A phenylalanine, set in a loop just ahead of a short helix, is the most distinctive residue of the site considered here. It belongs to the methylated-DNA-[protein]-cysteine S-methyltransferase DNA binding domain-containing protein of Candidatus Roizmanbacteria, the target of an 87-residue minibinder. All structures and effects on binding are computed rather than measured.

Target sequence: MKNEKEVEKQLLKLLEHIPKGKVTTYKILAEELNINNARFVGKMLHKNERPDMFPCHRVVRSDGSIAEGYAFGGRAAQIVLLKKEGVPFKASRVDISKALCILKHY

Starting binder: MSVKEQMYKYFEEFKEAEKSGENSKEKMIKVGEKMLDYLMKQDPKIRKKFFKGYAGIQLKLLEGDLSKEELKELIKEMEKFMEKHFN

Structure prediction before any mutation:
């Protein structure tokens, strides 16, 4: 099993690749980190001390819904940040079909 | 300028925007964006405590057709958050 600090560093690097106006999902991040538990990704995101550098607000659920526990102001703060960045929404959910970021580089 | 002083300066702008009449809500949204940008750069402890309450106010502005009375209620709500964190 990988060292938790090493996985956290890899997570922060993945976050840097999510551009303004795009999102990824907890499930995709878990897959990229080769871990079986997307909720563990959420726990690691709560440890992010530099959301200005590592945009954890750009991580949403696979159905586009916003988790209630965003560390830097909860659901309202995450929605406000995403809307300010131009992320498209369908009602209360991110429009995943338009907003999803492709994290693979090759 | 201190975080307290800067945030009260933004709060005065927020109140002035409400009083402007024409496009009050739109002007208040723009001031709120400045406040959120500023807070994002601050000490994590201050950011975490203050950002949640203020983000809720900003979301209400973005989502609804707010009456003049509702806009004034948002100003009172913001004042309470600022007083809690700076006094």
């Amino acid at each position: 099993m990988k060292n938790e600090k090493e996985v956290e560093k890899q997570l922060l690097k993945l976050l840097e690749h999510i551009p303004k106006g795009k999102v990824t999902t907890y499930k995709i991040l878990a897959e990229e980190l080769n871990i079986n538990n997307a909720r563990f990704v959420g726990k690691m995101l709560h440890k992010n001390e530099r959301p200005d550098m590592f945009p954890c607000h750009r991580v949403v659920r696979s159905d586009g819904s916003i988790a209630e526990g965003y560390a830097f102001g909860g659901r309202a703060a995450q929605i406000v940040l995403l809307k300010k960045e131009g992320v498209p929404f369908k009602a209360s959910r991110v429009d995943i079909s338009k907003a999803l970021c492709i994290l693979k580089h090759y | 300028m201190s975080v307290k002083e800067q945030m009260y300066k933004y709060f005065e702008e927020f109140k002035e925007a409400e009083k402007s009449g024409e496009n009050s809500k739109e002007k208040m949204i723009k001031v709120g964006e400045k406040m959120l940008d500023y807070l994002m750069k601050q000490d994590p402890k201050i950011r975490k405590k203050f950002f949640k309450g203020y983000a809720g106010i900003q979301l209400k502005l973005l989502e609804g057709d707010l009456s003049k009375e509702e806009l004034k209620e948002l100003i009172k709500e913001m004042e309470k958050f600022m007083e809690k964190h700076f006094n």

Each mutant derives from the best design so far, called the template. Residues belong to the binder unless assigned to the target.

## Mutant 1

Replacing Glu33 with Val in helix 2 and Arg47 with Thr in helix 3 is predicted to be deleterious. In the template, Glu33 lies against target Lys84 and Arg47 against target Pro51. The mutant cannot be placed reliably, though losing an acid beside the lysine is a plausible cost.

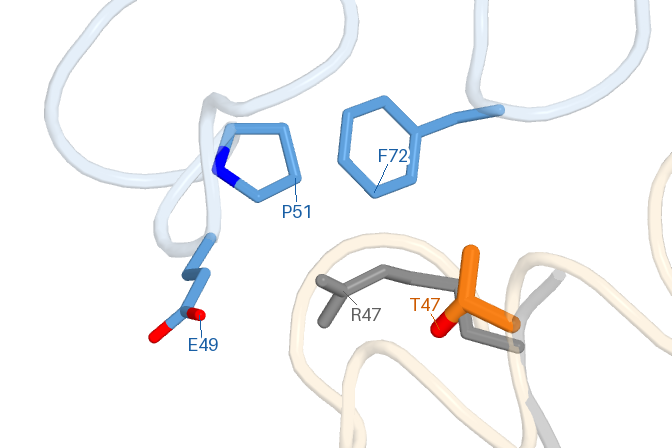
Arg47 to Thr, with the old side chain gray, the new one orange, and target Glu49, Pro51 and Phe72 blue. Each close-up shows one of several predicted models, with close polar atoms joined by dashes; the discussion ignores those that don't recur across predictions.

## Mutant 2

With Asp37 to Asn in helix 2 and Leu59 to Trp in helix 3, predicted binding is reduced. Asp37 forms a salt bridge with target Lys84, which a neutral amide cannot preserve. Leu59 covers target Ala76 and Val80, where tryptophan may be too bulky, but no dependable complex emerges to show this.

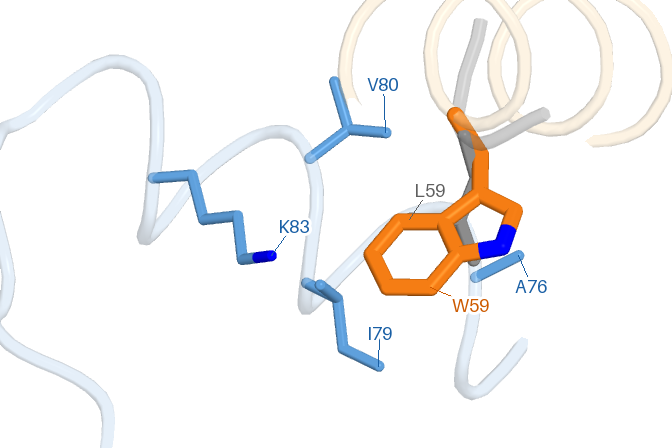
Leu59 to Trp beside target Ala76, Ile79, Val80 and Lys83.

## Mutant 3

Combining Glu33 to Gln, Asp37 to Asn, Ala55 to Val and Leu62 to Ala comes out behind in the prediction. Both acids facing target Lys84 are neutralized. In helix 3, Ala55 rests on target Ala77, perhaps leaving little room for valine, while Leu62 only grazes target Val80. The mutant's placement is uncertain.

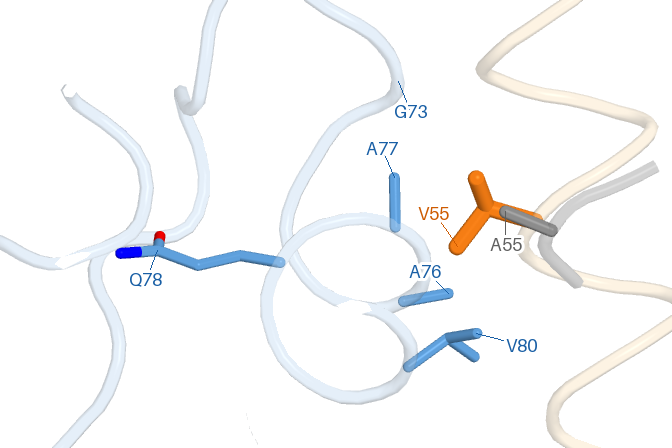
Ala55 to Val, overlaid on the template's pose, near target Ala76, Ala77 and Val80.

## Mutant 4

Leu36 to Trp in helix 2, paired with Leu59 to Phe, is predicted to be deleterious. Leu36 skims target Val80, which Leu59 contacts more fully. Aromatic rings might crowd this patch, although their contacts are unresolved.

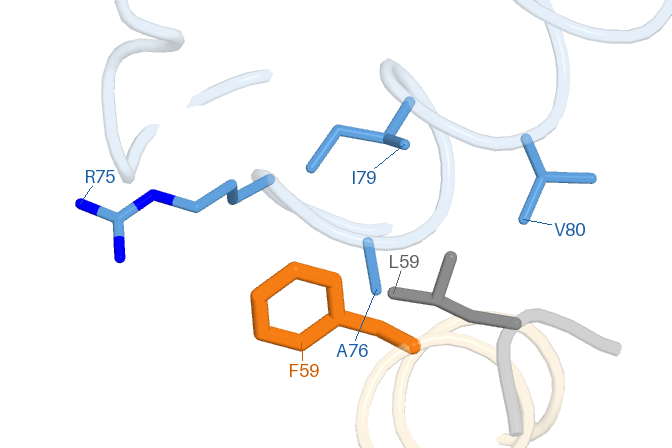
Leu59 to Phe near target Ala76, Ile79 and Val80.

## Mutant 5

After Glu33 to Gln and, in helix 3, Gln58 to Met, predicted binding is reduced. The original residues meet target Lys84 and Val80, respectively. Methionine could in principle suit valine, so the lost charge is suspect, but there is no trustworthy model of the complex.

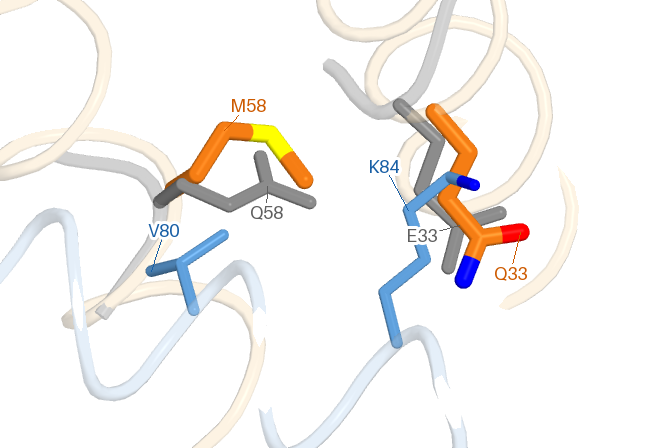
Gln58 to Met and Glu33 to Gln with target Val80 and Lys84.

## Mutant 6

Phe51 to Met in helix 3 and Met78 to Lys in helix 4 are together predicted to be strongly beneficial, and both enter the template. Phe51 packs against target Phe72, Ala77 and Leu81, whereas Met51 only brushes target Phe72, Gly73 and Ala77. Ala55 now reaches target Ala76, suggesting that the flexible methionine lets helix 3 settle differently. Neither residue at position 78 holds a persistent target contact, so any contribution there is probably indirect.

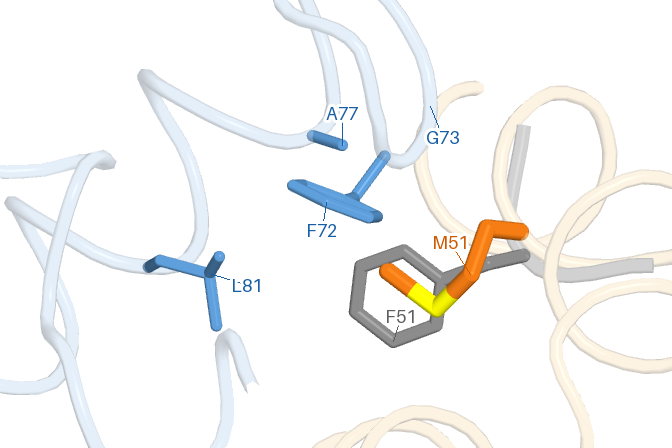
Phe51 to Met among target Phe72, Gly73, Ala77 and Leu81.

## Mutant 7

The mutant carrying Arg47 to Thr and Gly56 to Glu, both in helix 3, comes out far ahead in the prediction and becomes the template. Arg47 touches target Pro51 and Phe72, and Thr47 keeps only the latter. Glu56 leans on target Ala76, which glycine scarcely reached.

Lys48 gains target Ala71 and Phe72, and Met51 gains target Gly73, while Glu33 and Leu62 lose their packing with target Lys84 and Val80, respectively. A closer fit to the loop may explain the gain. Thr47 also appeared in mutant 1, so a losing combination need not condemn each member.

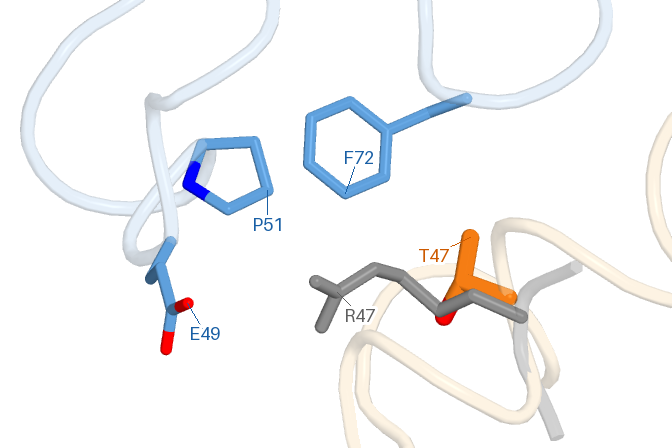
Arg47 to Thr beside target Glu49, Pro51 and Phe72.

## Mutant 8

Lys52 to Leu and Leu59 to Glu, in helix 3, sharply reduce predicted binding. Lys52 lies on target Gly73, and Leu59 on target Ala76, Ile79 and Val80. No reliable arrangement is found, but a carboxylate is likely to be costly on such a nonpolar surface.

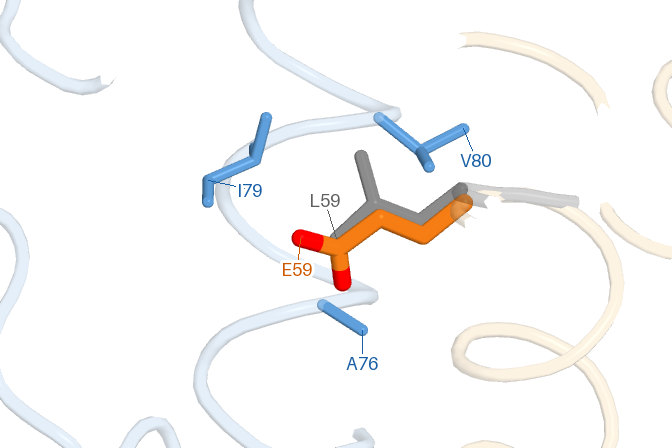
Leu59 to Glu, overlaid on the template's pose, with target Ala76, Ile79 and Val80.

## Mutant 9

Gln58 to Arg with Leu62 to Gln is predicted to be strongly deleterious. Arg58 retains the contact with target Val80, while Gln62 loses leucine's light touch on target Val80 and Lys83. These modest changes hardly explain the loss, though added positive charge near target Lys83 and Lys84 might.

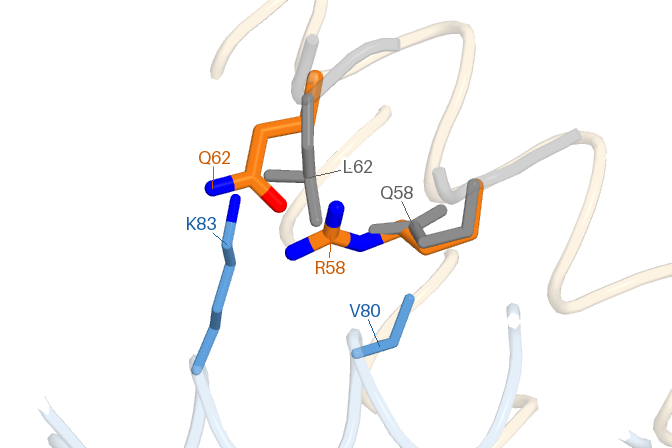
Gln58 to Arg and Leu62 to Gln near target Val80 and Lys83.

## Mutant 10

With Tyr54 to His, Gln58 to Asp and Leu62 to Arg in helix 3, plus Ile75 to Val in helix 4, predicted binding is improved. All four pass into the template. Asp58 stays on target Val80, and Arg62 packs against target Lys83, which leucine only grazed. Positions 54 and 75 have no lasting target contact before or after.

Glu33 regains target Lys84 and Pro44 meets target Glu49, while Met40, Lys48 and Met51 release target Phe72, Ala71 and Gly73, respectively. Asp58 may complement the target's lysines, consistent with mutant 9, but its effect is not isolated.

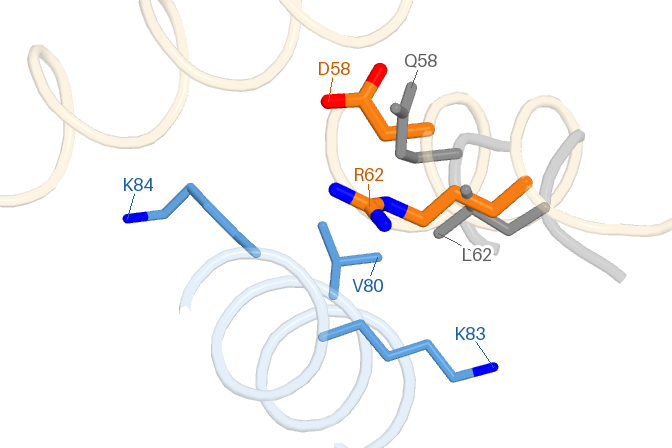
Leu62 to Arg and Gln58 to Asp with target Val80, Lys83 and Lys84.

## Mutant 11

Met40 to Leu in helix 2, combined with Lys52 to Leu, falls far behind in the prediction. Met40 spans target Pro51 and Leu81, a reach that branched leucine may lack. The Lys52 replacement beside target Gly73 could equally be responsible, since mutant 8 shares it and likewise has no well-defined complex.

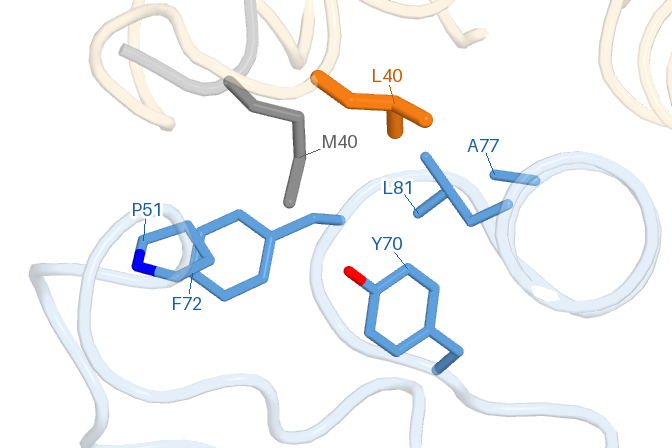
Met40 to Leu, overlaid on the template's pose, near target Pro51, Phe72 and Leu81.

## Mutant 12

Leu59 to Glu and Arg62 to Tyr are jointly predicted to be deleterious. Glu59 keeps target Ala76 but loses target Val80. Tyr62 touches target Val80 as well as Lys83, Met51 gains target Leu81, and Glu56 gains target Ala76. These additions apparently fail to offset the loss of leucine's nonpolar cover or arginine's charge.

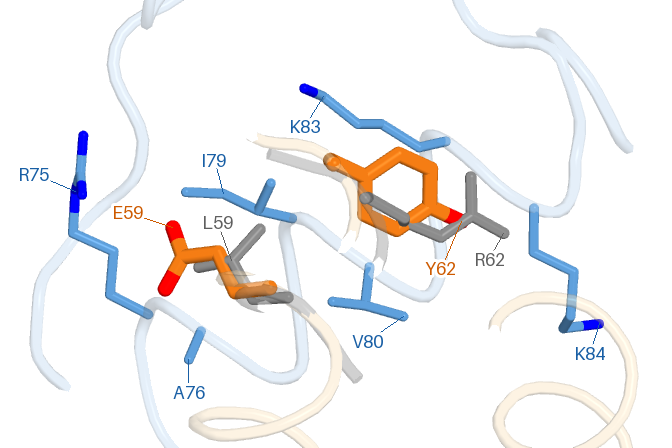
Leu59 to Glu and Arg62 to Tyr with target Ala76, Val80 and Lys83.

## Mutant 13

Reverting Met51 to Phe and Arg62 to Leu greatly reduces predicted binding. Phe51 extends beyond target Phe72 to Ala77 and Leu81, and Leu62 trades target Lys83 for Val80. Met40 gains target Asp52, while Leu36 leaves target Val80. Broader hydrophobic contact at position 51 thus does not guarantee a better design.

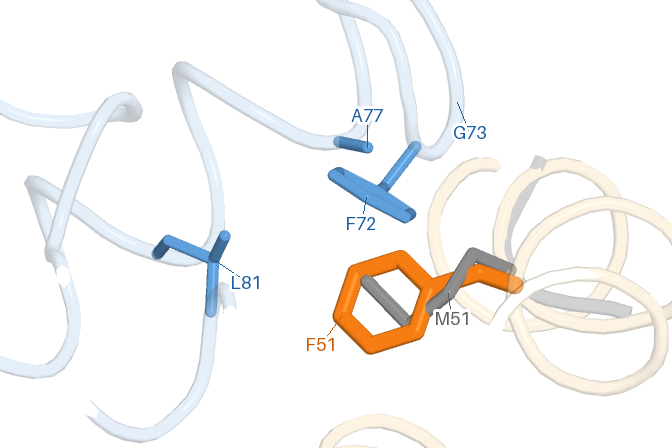
Met51 to Phe among target Phe72, Gly73, Ala77 and Leu81.

## Mutant 14

Glu33 to Arg with Leu59 to Met comes out far behind in the prediction. Reversing the charge beside target Lys84 probably introduces repulsion, and methionine may fit target Ala76 and Val80 less well than leucine. The modelled complex is too uncertain to confirm either idea.

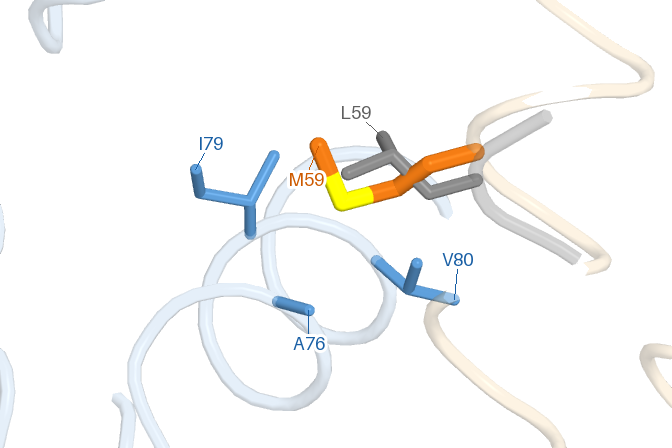
Leu59 to Met beside target Ala76, Ile79 and Val80.

## Mutant 15

For Leu36 to Ile and Leu59 to Ile, predicted binding is reduced. Position 36 moves from target Val80 to Leu81, and Ile59 adds target Ile79 to Ala76 and Val80. Asp37, Lys48 and Met51 gain packing with target Lys84, Ala71 and Ala77, respectively, but Arg62 loses target Lys83. These mixed changes offer no clear explanation.

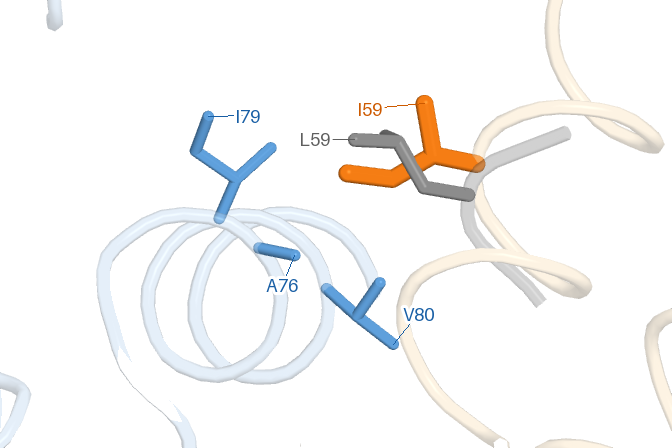
Leu59 to Ile beside target Ala76, Ile79 and Val80.

## Mutant 16

Returning Arg62 to Leu and Lys78 to Met is predicted to be strongly deleterious. Leu62 keeps target Lys83 and adds target Val80, while position 78 still lacks a stable target contact, so packing does not account for the result. The similar loss in mutant 13 points to Arg62 without isolating it.

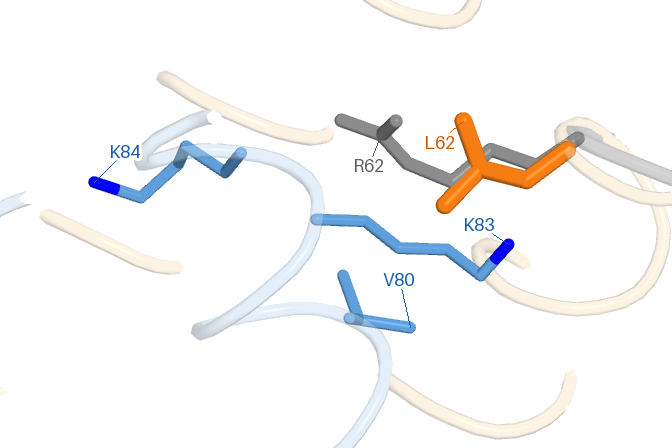
Arg62 to Leu with target Val80, Lys83 and Lys84.

## Mutant 17

With Glu33 to Phe and Met51 to His, predicted binding is greatly reduced. An acid is removed beside target Lys84, and a polar ring replaces the methionine against target Phe72. Either could be costly, but the mutant's position on the target is unresolved.

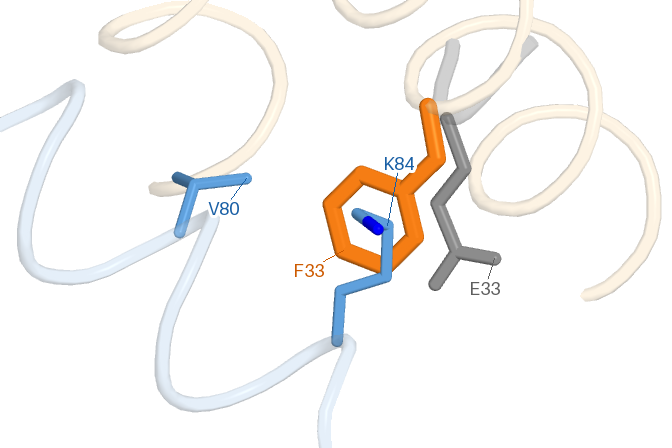
Glu33 to Phe, overlaid on the template's pose, near target Val80 and Lys84.

## Requirements of the site

The best design overall is mutant 10, which inherits the replacements of mutants 6 and 7 and comes out far ahead of the start in the prediction, with a confidently modelled interface.

Final binder: MSVKEQMYKYFEEFKEAEKSGENSKEKMIKVGEKMLDYLMKQDPKITKKFMKGHAEIDLKLREGDLSKEELKELVKEKEKFMEKHFN

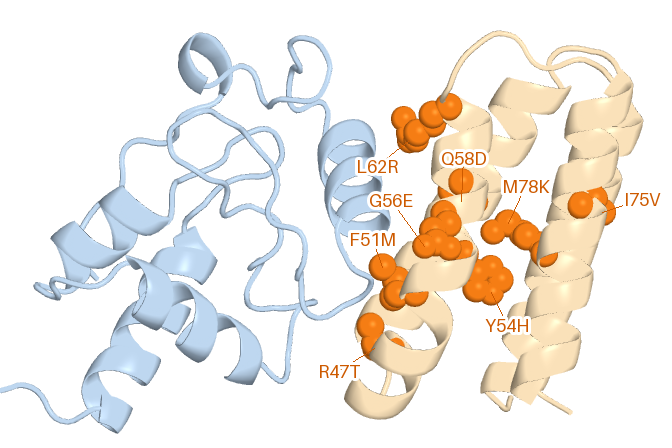
The final complex, with the target pale blue, the binder pale orange and side chains that differ from the start as orange spheres.

The predictions favor a nonpolar center with charged edges, although no replacement is tested alone. On helix 2, they favor the acids Glu33 and Asp37 facing target Lys84, Leu36 on target Val80, and the long Met40 across target Pro51 and Leu81.

On helix 3, they favor Thr47, Lys48 and flexible Met51 around target Phe72, with Lys52 on target Gly73. Small Ala55 and aliphatic Leu59 cover target Ala76, Ala77 and Val80, flanked by acidic Asp58 and by Arg62 against target Lys83.

The changes to avoid, on these predictions, are removing the acids near target Lys84, placing arginine at position 58 or a ring at 51, introducing leucine at 52 or 62, and replacing Leu59, since every mutant that alters it falls behind.